Target, 50S ribosomal protein L11 methyltransferase from a Chloroflexota bacterium: MKIDLYIARGDAIAEDALTVIAEGASSAGLDDAAIETIEVASDDEARALRCLGSPTIRVEGLDIEYGEREPPETTSGDRYYSTPEGWRRLPTAGMVAFAIRETRARLGGGS

Starting antibody Fv: VH: QVQLKQSGPGLVQPSQSLSITCTVSGFPSTNQMDHWVRQSPGKGLEWLGVITGGGTTFYNTPFTSRLSINKDNSKSQVFFKMNSLQSNDTAIYYCARNLSDDGFVLHYWGQGTLVTVSA VL: DILLTQSPVILSVSPGERVSFSCRASQSISSNLHWYQQRTNGSPRLLIKYASESVDGIPSRFSGSGSGTDFTLSINSVESEDIADYYCQQSFKPPLTFGAGTKLELK

Folding the sequences together gives this model.
């Protein structure tokens, strides 16, 4: 299962984002998650990569917050998540775990 | 220690623009967020918007069409501009900054700029 | 927008008394509630963050409590320098909103 982390160049949140992803993956039973970190150096790169701000996290190509309903606006600037504890720079590990579980169910549900 | 000093005019004609500069001193970090808040007898304390350390802006919905917040890190300055002022925009305008990772907790406040829009 | 309702509008107390300020949110905001003091002709001053967390430089007589929708700021022994307006502010989601304030005065 592929997890992509989009991080603006020089964003200090990068290590904390990796920690939250690892915690969420472990909670969802994905102990060996392959996490690719993608640096976003400009708003032009953000548009090309469909980066929704730093950090953006996708599980098998789907944003963990928006899923298939991604807004069209992109940015290399700071991103905030609507968490149960309020508006935060990082999602909760629970939000990551939920996205992984939903993805696993979708991929396991064959046609 | 962070200190915020505000400058700008106090008297504005109707339909003109307001510009306020907030000069920040101390030990800034890239996670600092600079907010603008106004205070009037009729509406009390009203949040106008914020610019993040990374330069992203969030504006309170009624102001999105006429508010612009910018910054110049080389000068440690934050710029507030609001267009099309009317008499009900008369208020004290504050810049405010967070402490550490408490991005939406307004720890440091400027001295305020009284803006009067003539009737 | 999240509405914060402060009560009462005015508190009149004698020096040395304990006083409590109420702030009620229109929806749960967890602990994302902060308290400010504003003296006449002054800027707001942060007193308590995240409902109950202390702020450096604030006298220990100030404390906060609550979670969800109901929050309280307390001064355990009022001093004359505490004469001010007191505001709550939520940071649960944008726009940031403030209560209308409670005025503290001495009898």
């Amino acid at each position: 299962m592929k997890i992509d982390l989009y991080i603006a160049r020089g964003d200090a949140i990068a290590e904390d984002a990796l920690t939250v992803i690892a915690e969420g993956a472990s909670s969802a039973g994905l102990d060996d998650a392959a996490i690719e970190t993608i640096e976003v150096a400009s708003d032009d790169e953000a548009r090309a990569l469909r980066c929704l701000g730093s950090p953006t996290i996708r599980v098998e190509g789907l944003d963990i917050e928006y899923g298939e309903r991604e807004p069209p606006e992109t940015t290399s600037g700071d991103r905030y998540y609507s968490t149960p504890e309020g508006w935060r720079r990082l999602p909760t590990a629970g939000m990551v775990a939920f996205a992984i579980r939903e993805t696993r169910a979708r991929l396991g549900g064959g046609s | 220690q962070v200190q915020l000093k505000q400058s700008g005019p106090g008297l504005v004609q109707p339909s003109q623009s307001l510009s306020i500069t907030c000069t920040v001193s101390g030990f800034p970090s890239t996670n600092q967020m600079d907010h603008w808040v106004r205070q009037s007898p009729g509406k009390g304390l009203e949040w106008l918007g914020v610019i993040t350390g990374g330069g992203t802006t969030f504006y309170n919905t009624p102001f999105t069409s006429r508010l612009s917040i910018n910054k110049d890190n080389s000068k440690s300055q934050v710029f507030f501009k609001m267009n099309s002022l009317q008499s009900n925009d008369t208020a004290i305008y504050y810049c405010a900054r967070n402490l550490s990772d408490d991005g939406f907790v307004l720890h440091y406040w400027g001295q305020g700029t009284l803006v009067t829009v003539s009737a | 927008d999240i509405l914060l309702t402060q009560s009462p509008v005015i508190l009149s107390v004698s020096p040395g008394e304990r006083v409590s300020f109420s702030c009620r949110a229109s929806q749960s905001i967890s602990s994302n509630l902060h308290w400010y003091q504003q003296r006449t002709n002054g800027s707001p001053r942060l007193l308590i963050k995240y409902a109950s967390e202390s702020v450096d430089g604030i006298p220990s007589r100030f404390s906060g409590s609550g979670s969800g929708t109901d929050f309280t700021l307390s001064i355990n022994s009022v001093e004359s320098e505490d004469i001010a307006d007191y505001y709550c502010q939520q940071s649960f989601k944008p726009p940031l909103t403030f209560g209308a304030g409670t005025k503290l005065e001495l009898k």

The site runs from a target loop bearing Asp78 and Tyr80, through Glu85, into a strand bearing Trp87 and Arg88. The heavy chain hydrogen-bonds to Asp78, the light chain to Glu85 and Arg88, and both pack against Trp87. Antibody residues are labelled heavy or light, all others belong to the target, and numbering is sequential along each chain. All structures and binding effects here are computed, not measured. The baseline is the best design so far, initially the starting Fv.

With lysine in place of heavy Thr52, isoleucine in place of heavy Thr56 and phenylalanine in place of light Tyr50, the binder is predicted to bind far less tightly. No reliable pose emerges. Both threonines hydrogen-bond to target Asp78 in the baseline, and neither replacement offers a short polar side chain.

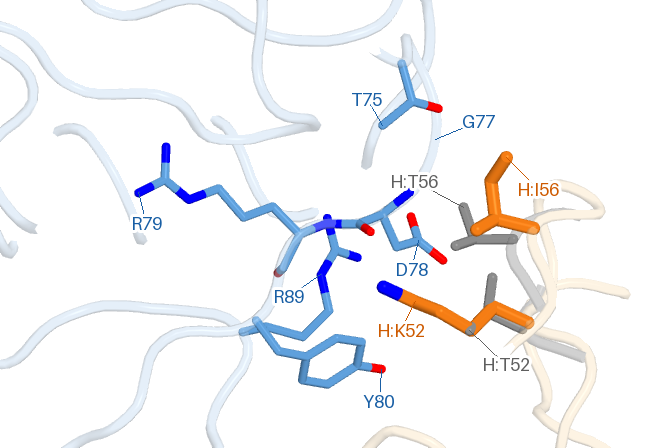
Heavy Lys52 and Ile56, overlaid on the baseline pose near target Asp78, with old side chains gray, new ones orange and target residues blue. Dashes in these pictures mark polar contacts in a single prediction; the description keeps to bonds found in a majority of the models.

Predicted affinity after aspartate in place of heavy Thr52, leucine in place of heavy Phe58 and methionine in place of heavy Phe104: greatly reduced. The model cannot place this variant with confidence. It removes aromatic rings that pack on target Tyr80 and Trp87, and may set like charges together at Asp78.

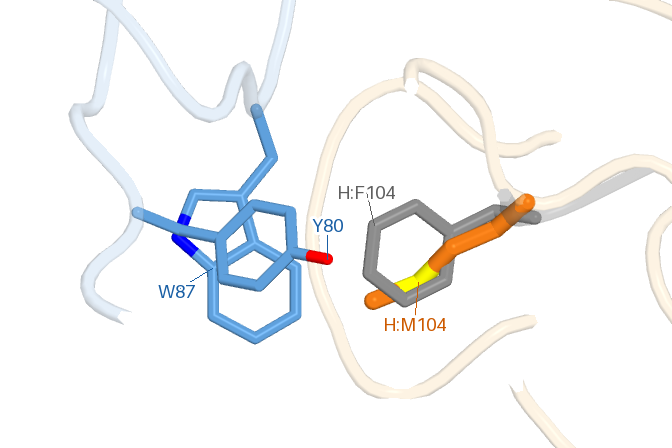
Heavy Met104, overlaid on the baseline pose near target Tyr80 and Trp87.

The computed outcome of tryptophan in place of heavy Phe58, alanine in place of light Asn32 and phenylalanine in place of light Pro94 is a loss of binding. The pose is uncertain. Alanine lacks the amide with which light Asn32 bonds to target Arg88 and the Glu85 backbone, and the larger rings may crowd Trp87.

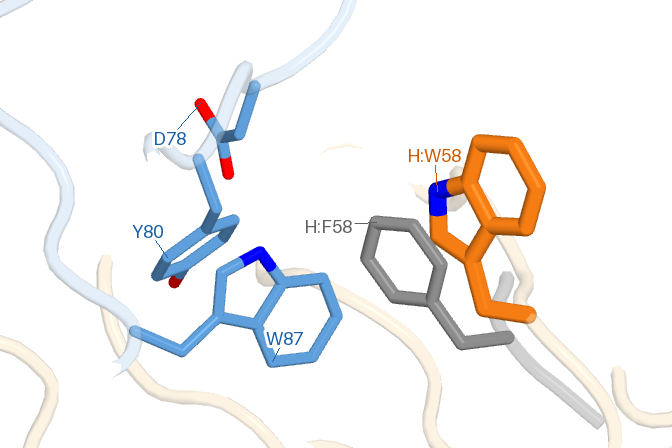
Heavy Trp58, overlaid on the baseline pose near target Asp78, Tyr80 and Trp87.

With alanine in place of heavy Gly54, tyrosine in place of light Ser30 and glutamate in place of light Pro94, modelled binding is much weaker. No dependable structure results. A methyl group could disturb the glycine's backbone bond to target Asp78, and glutamate puts charge where proline packs on Trp87.

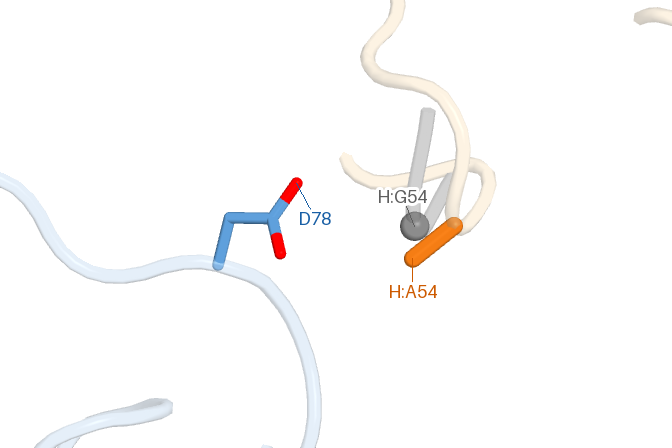
Heavy Ala54, overlaid on the baseline pose near target Asp78.

Expected affinity after isoleucine in place of heavy Thr56, serine in place of light Asn32 and glutamate in place of light Pro94: sharply reduced. The binder finds no clear orientation. Isoleucine has no hydroxyl for the target Asp78 backbone, and serine may be too short to bridge Glu85 and Arg88.

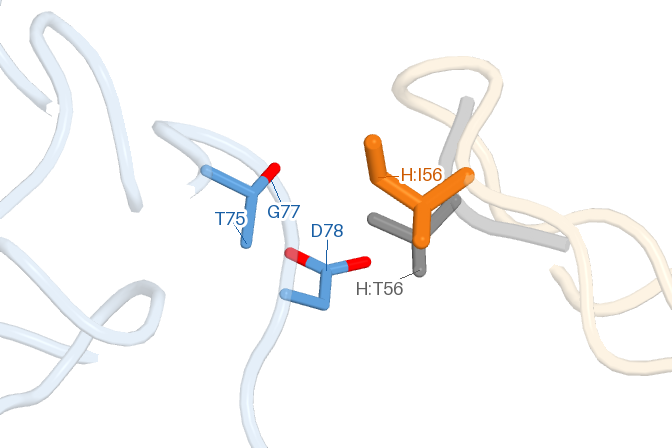
Heavy Ile56, overlaid on the baseline pose near target Thr75, Gly77 and Asp78.

The predicted outcome of methionine in place of heavy Phe104, glutamine in place of light Asn32 and arginine in place of light Tyr50 is a large loss of binding. The new contacts are unresolved. Glutamine keeps the amide but may overshoot its partners, while arginine brings positive charge near target Arg88, which the tyrosine only grazes.

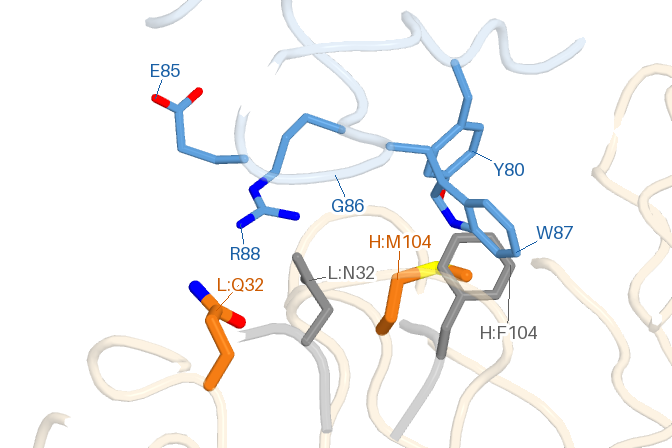
Heavy Met104 and light Gln32 with target Tyr80, Glu85, Trp87 and Arg88.

With proline in place of heavy Met33, methionine in place of heavy Phe104 and valine in place of light Ser30, the binder is predicted to bind far more tightly. Heavy Met104 packs on target Tyr80 and Trp87 as the phenylalanine does, and heavy Gly53 gains a backbone hydrogen bond to Asp78. However, heavy Pro33 retains little contact with Tyr80, and light Val30 gives up a hydrogen bond to Glu85. The contacts explain the size of the gain poorly, though proline may stiffen its loop favorably. All three replacements enter the baseline.

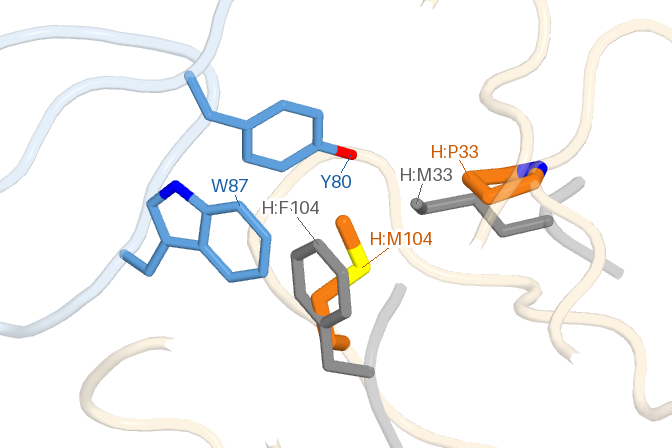
Heavy Met104 and Pro33 with target Tyr80 and Trp87.

Computed affinity after glutamate in place of heavy Asp102, aspartate in place of light Asn32 and valine in place of light Tyr50: greatly reduced. No trustworthy pose is found. Aspartate might suit target Arg88, but it cannot donate a hydrogen bond to the Glu85 backbone. The other replaced residues make only marginal contact.

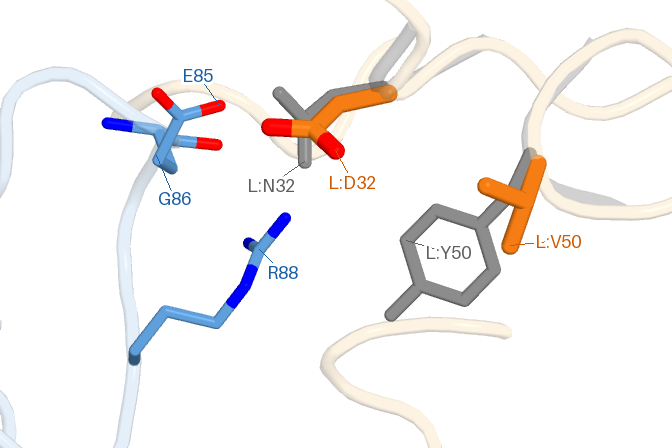
Light Asp32 and Val50, overlaid on the baseline pose near target Glu85, Gly86 and Arg88.

The modelled outcome of valine in place of heavy Thr52, glutamate in place of heavy Asp102 and tryptophan in place of light Phe92 is a steep loss of binding. Placement is unreliable. Light Phe92 lies on target Glu85 and Gly86 and pairs its backbone with that of Trp87, an arrangement a larger ring could upset. Valine also removes a hydroxyl beside Asp78.

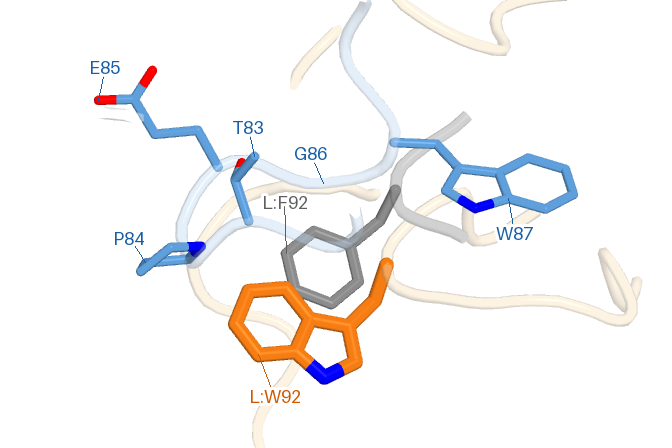
Light Trp92 with target Thr83 through Trp87.

With alanine in place of heavy Phe58, arginine in place of light Asn32 and tryptophan in place of light Phe92, expected binding is far weaker. The complex is poorly defined. Alanine probably leaves a gap against target Tyr80 and Trp87, and arginine may repel Arg88.

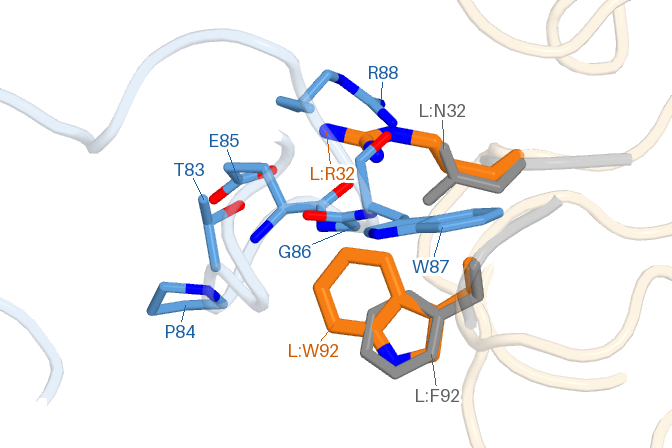
Light Trp92 and Arg32, overlaid on the baseline pose near target Thr83 through Arg88.

Predicted affinity after serine in place of heavy Thr56, tyrosine in place of heavy Phe58 and phenylalanine in place of heavy Met104: essentially unchanged. Serine keeps the bond to the target Asp78 backbone and packs on Gly77. Tyrosine preserves the ring packing and adds a hydrogen bond to the Tyr80 backbone, while phenylalanine covers the same residues as methionine. Heavy Asp101 and Asp102 gain contacts with Tyr80 and Arg89, respectively, but heavy Thr52 loses its bond to Asp78. These changes may offset one another, and the baseline stands.

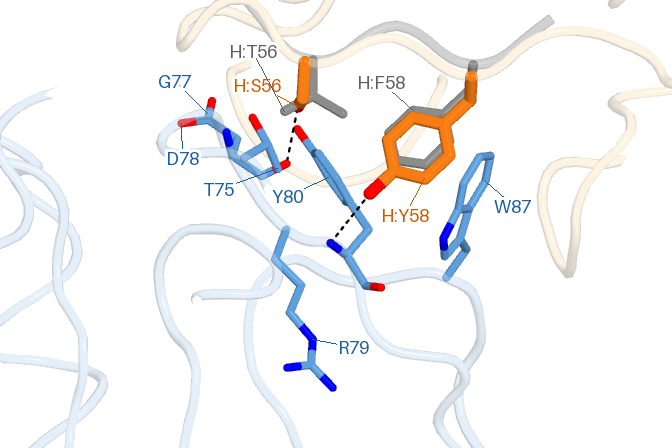
Heavy Tyr58 and Ser56 with target Gly77, Asp78, Tyr80 and Trp87.

The computed outcome of aspartate in place of heavy Gly54, arginine in place of light Tyr50 and valine in place of light Leu96 is a large loss of binding. No pose is convincing. Aspartate and arginine approach like charges at target Asp78 and Arg88, and valine shortens a side chain that packs on Trp87.

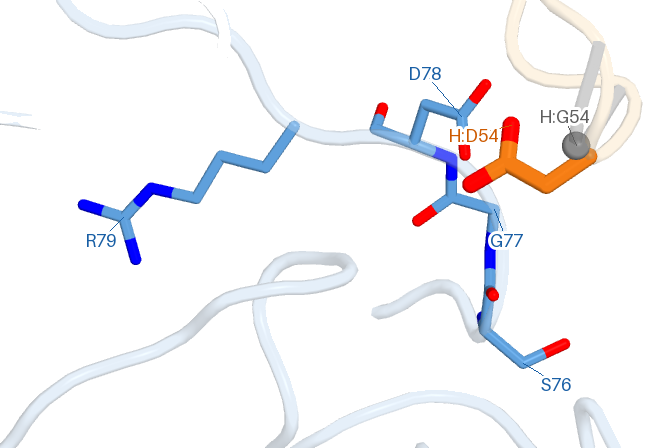
Heavy Asp54, overlaid on the baseline pose near target Ser76 through Arg79.

With proline in place of heavy Asp102, valine in place of light Asn32 and glutamate in place of light Leu96, the binder is predicted to bind much less tightly. Its position is uncertain. Valine cannot reproduce the asparagine's hydrogen bonds, glutamate puts charge against target Trp87, and proline may reshape heavy CDR3.

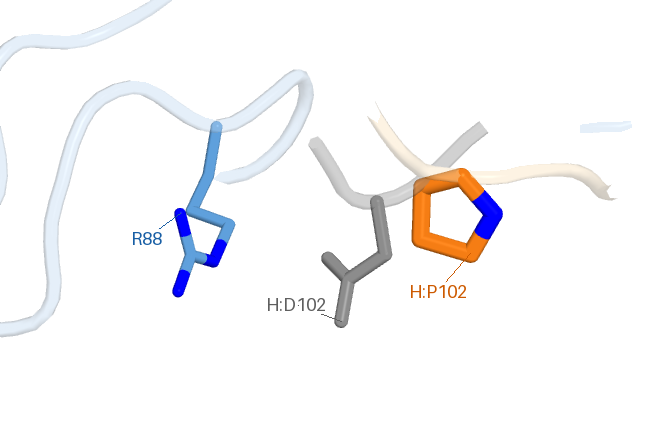
Heavy Pro102, overlaid on the baseline pose near target Arg88.

Modelled affinity after serine in place of heavy Thr56, tyrosine in place of heavy Phe58 and glutamate in place of heavy His107: improved. Serine holds the target Asp78 backbone and packs on Thr75 and Gly77. Tyrosine again bonds to the Tyr80 backbone, and heavy Thr52 again loses its bond to Asp78. Position 107 makes no steady contact before or after. This variant differs from the earlier serine and tyrosine variant only by heavy Met104 and Glu107, so either or both may account for its advantage. It becomes the baseline.

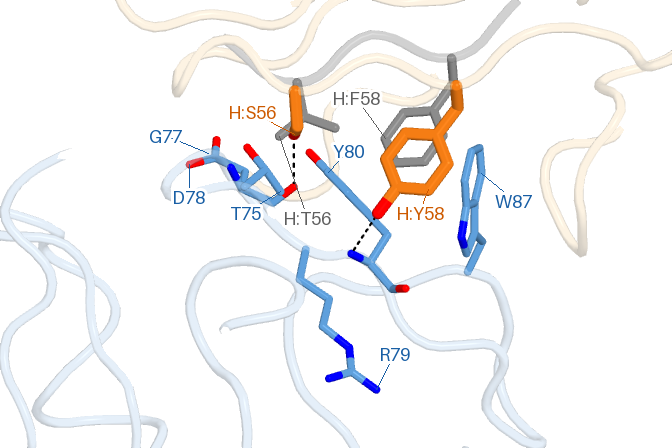
Heavy Tyr58 and Ser56 with target Thr75, Gly77, Asp78, Tyr80 and Trp87.

The expected outcome of tryptophan in place of heavy Gly53, lysine in place of light Ser91 and histidine in place of light Phe92 is a severe loss of binding. The interface cannot be modelled reliably. Tryptophan adds bulk where the glycine backbone meets target Asp78, lysine adds charge near Trp87, and histidine offers a more polar surface to Gly86.

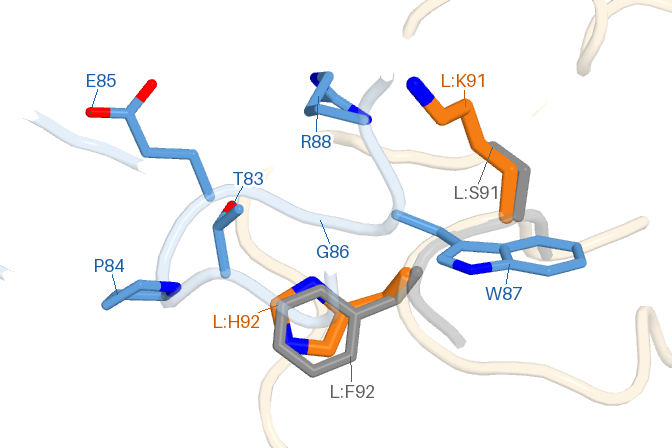
Light His92 and Lys91, overlaid on the baseline pose near target Thr83 through Arg88.

With alanine in place of heavy Gly53, asparagine in place of heavy Gly103 and glutamine in place of light Lys93, predicted binding is weaker. Alanine keeps the backbone bond to target Asp78, and heavy Thr52 regains its own. However, heavy Ser56 leaves Thr75 and Gly77, and heavy Tyr58 shifts its bond from the Tyr80 backbone to that of Asp78, suggesting a less favorable seating. Asparagine loses the glycine's faint contact with Tyr80, while glutamine, like lysine, only brushes Trp87.

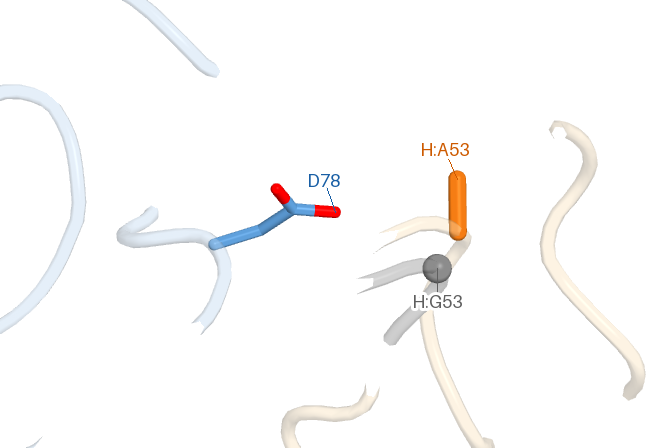
Heavy Ala53 with target Asp78.

Computed affinity after arginine in place of heavy Tyr58, arginine in place of heavy Gly103 and isoleucine in place of light Leu96: greatly reduced. Heavy Arg58 still packs on target Trp87 but loses both the packing and the hydrogen bond at Tyr80. Heavy Arg103 makes no steady contact, and isoleucine stays on Trp87. Heavy Asp101 gains bonds to Tyr80 and Arg89, and heavy Asp102 to the Arg89 backbone, apparently without compensating.

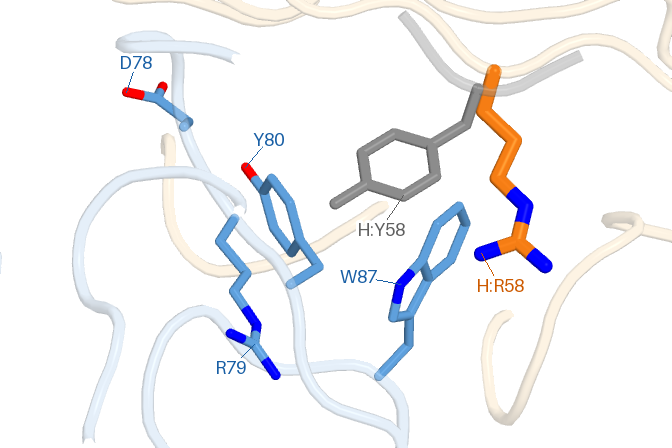
Heavy Arg58 with target Asp78, Arg79, Tyr80 and Trp87.

The predicted outcome of serine in place of heavy Gly55, tryptophan in place of heavy Tyr58 and arginine in place of light Pro94 is a large loss of binding. No credible pose results. Tryptophan lacks the hydroxyl that reaches the target Tyr80 backbone, arginine may crowd Trp87, and serine adds a side chain close to Gly77.

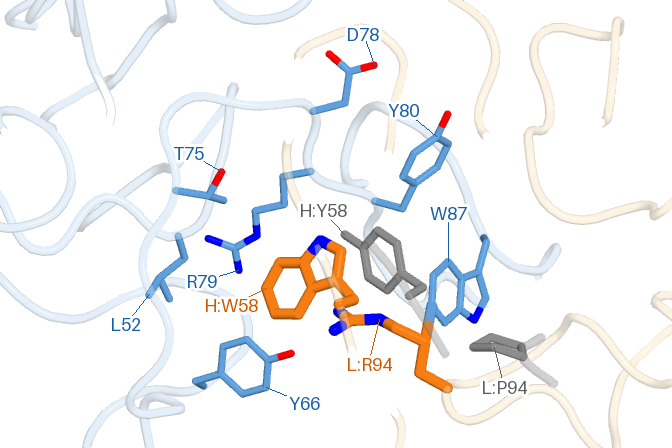
Heavy Trp58 and light Arg94 with target Asp78, Tyr80 and Trp87.

The best design carries heavy Pro33, Ser56, Tyr58, Met104 and Glu107 with light Val30. Its modelled interface is confident, and it is predicted to bind far more tightly than the starting Fv.

Final sequence: VH: QVQLKQSGPGLVQPSQSLSITCTVSGFPSTNQPDHWVRQSPGKGLEWLGVITGGGSTYYNTPFTSRLSINKDNSKSQVFFKMNSLQSNDTAIYYCARNLSDDGMVLEYWGQGTLVTVSA VL: DILLTQSPVILSVSPGERVSFSCRASQSIVSNLHWYQQRTNGSPRLLIKYASESVDGIPSRFSGSGSGTDFTLSINSVESEDIADYYCQQSFKPPLTFGAGTKLELK

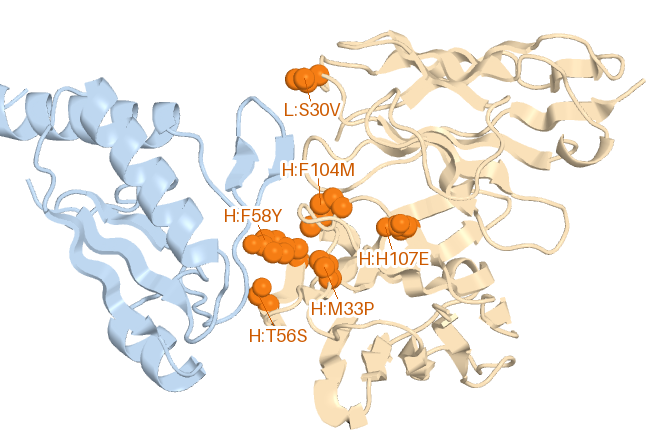
The final complex, with the target pale blue, the binder pale orange and side chains that differ from the start as orange spheres.

Because replacements come in groups, preferences at single positions remain inferences. Around target Asp78, the predictions favor a compact heavy CDR2, with Thr52 packing, glycines at 53 and 54 bonding through their backbones, and a small hydroxyl side chain at 56. Against target Tyr80 and Trp87, they favor tyrosine or phenylalanine at heavy 58, methionine or phenylalanine at heavy 104, and nonpolar light Pro94 and Leu96. Heavy Asp102 adds a backbone bond to Tyr80. Along Glu85 to Arg88, they favor light Phe92 for packing and backbone pairing, and light Asn32, since every variant replacing it is predicted to bind less well. The hydrogen bonds from heavy Thr52 and light Ser30 appear dispensable. The predictions disfavor added bulk at the heavy CDR2 glycines, larger rings or new charges against Trp87, and like charges beside Asp78 or Arg88.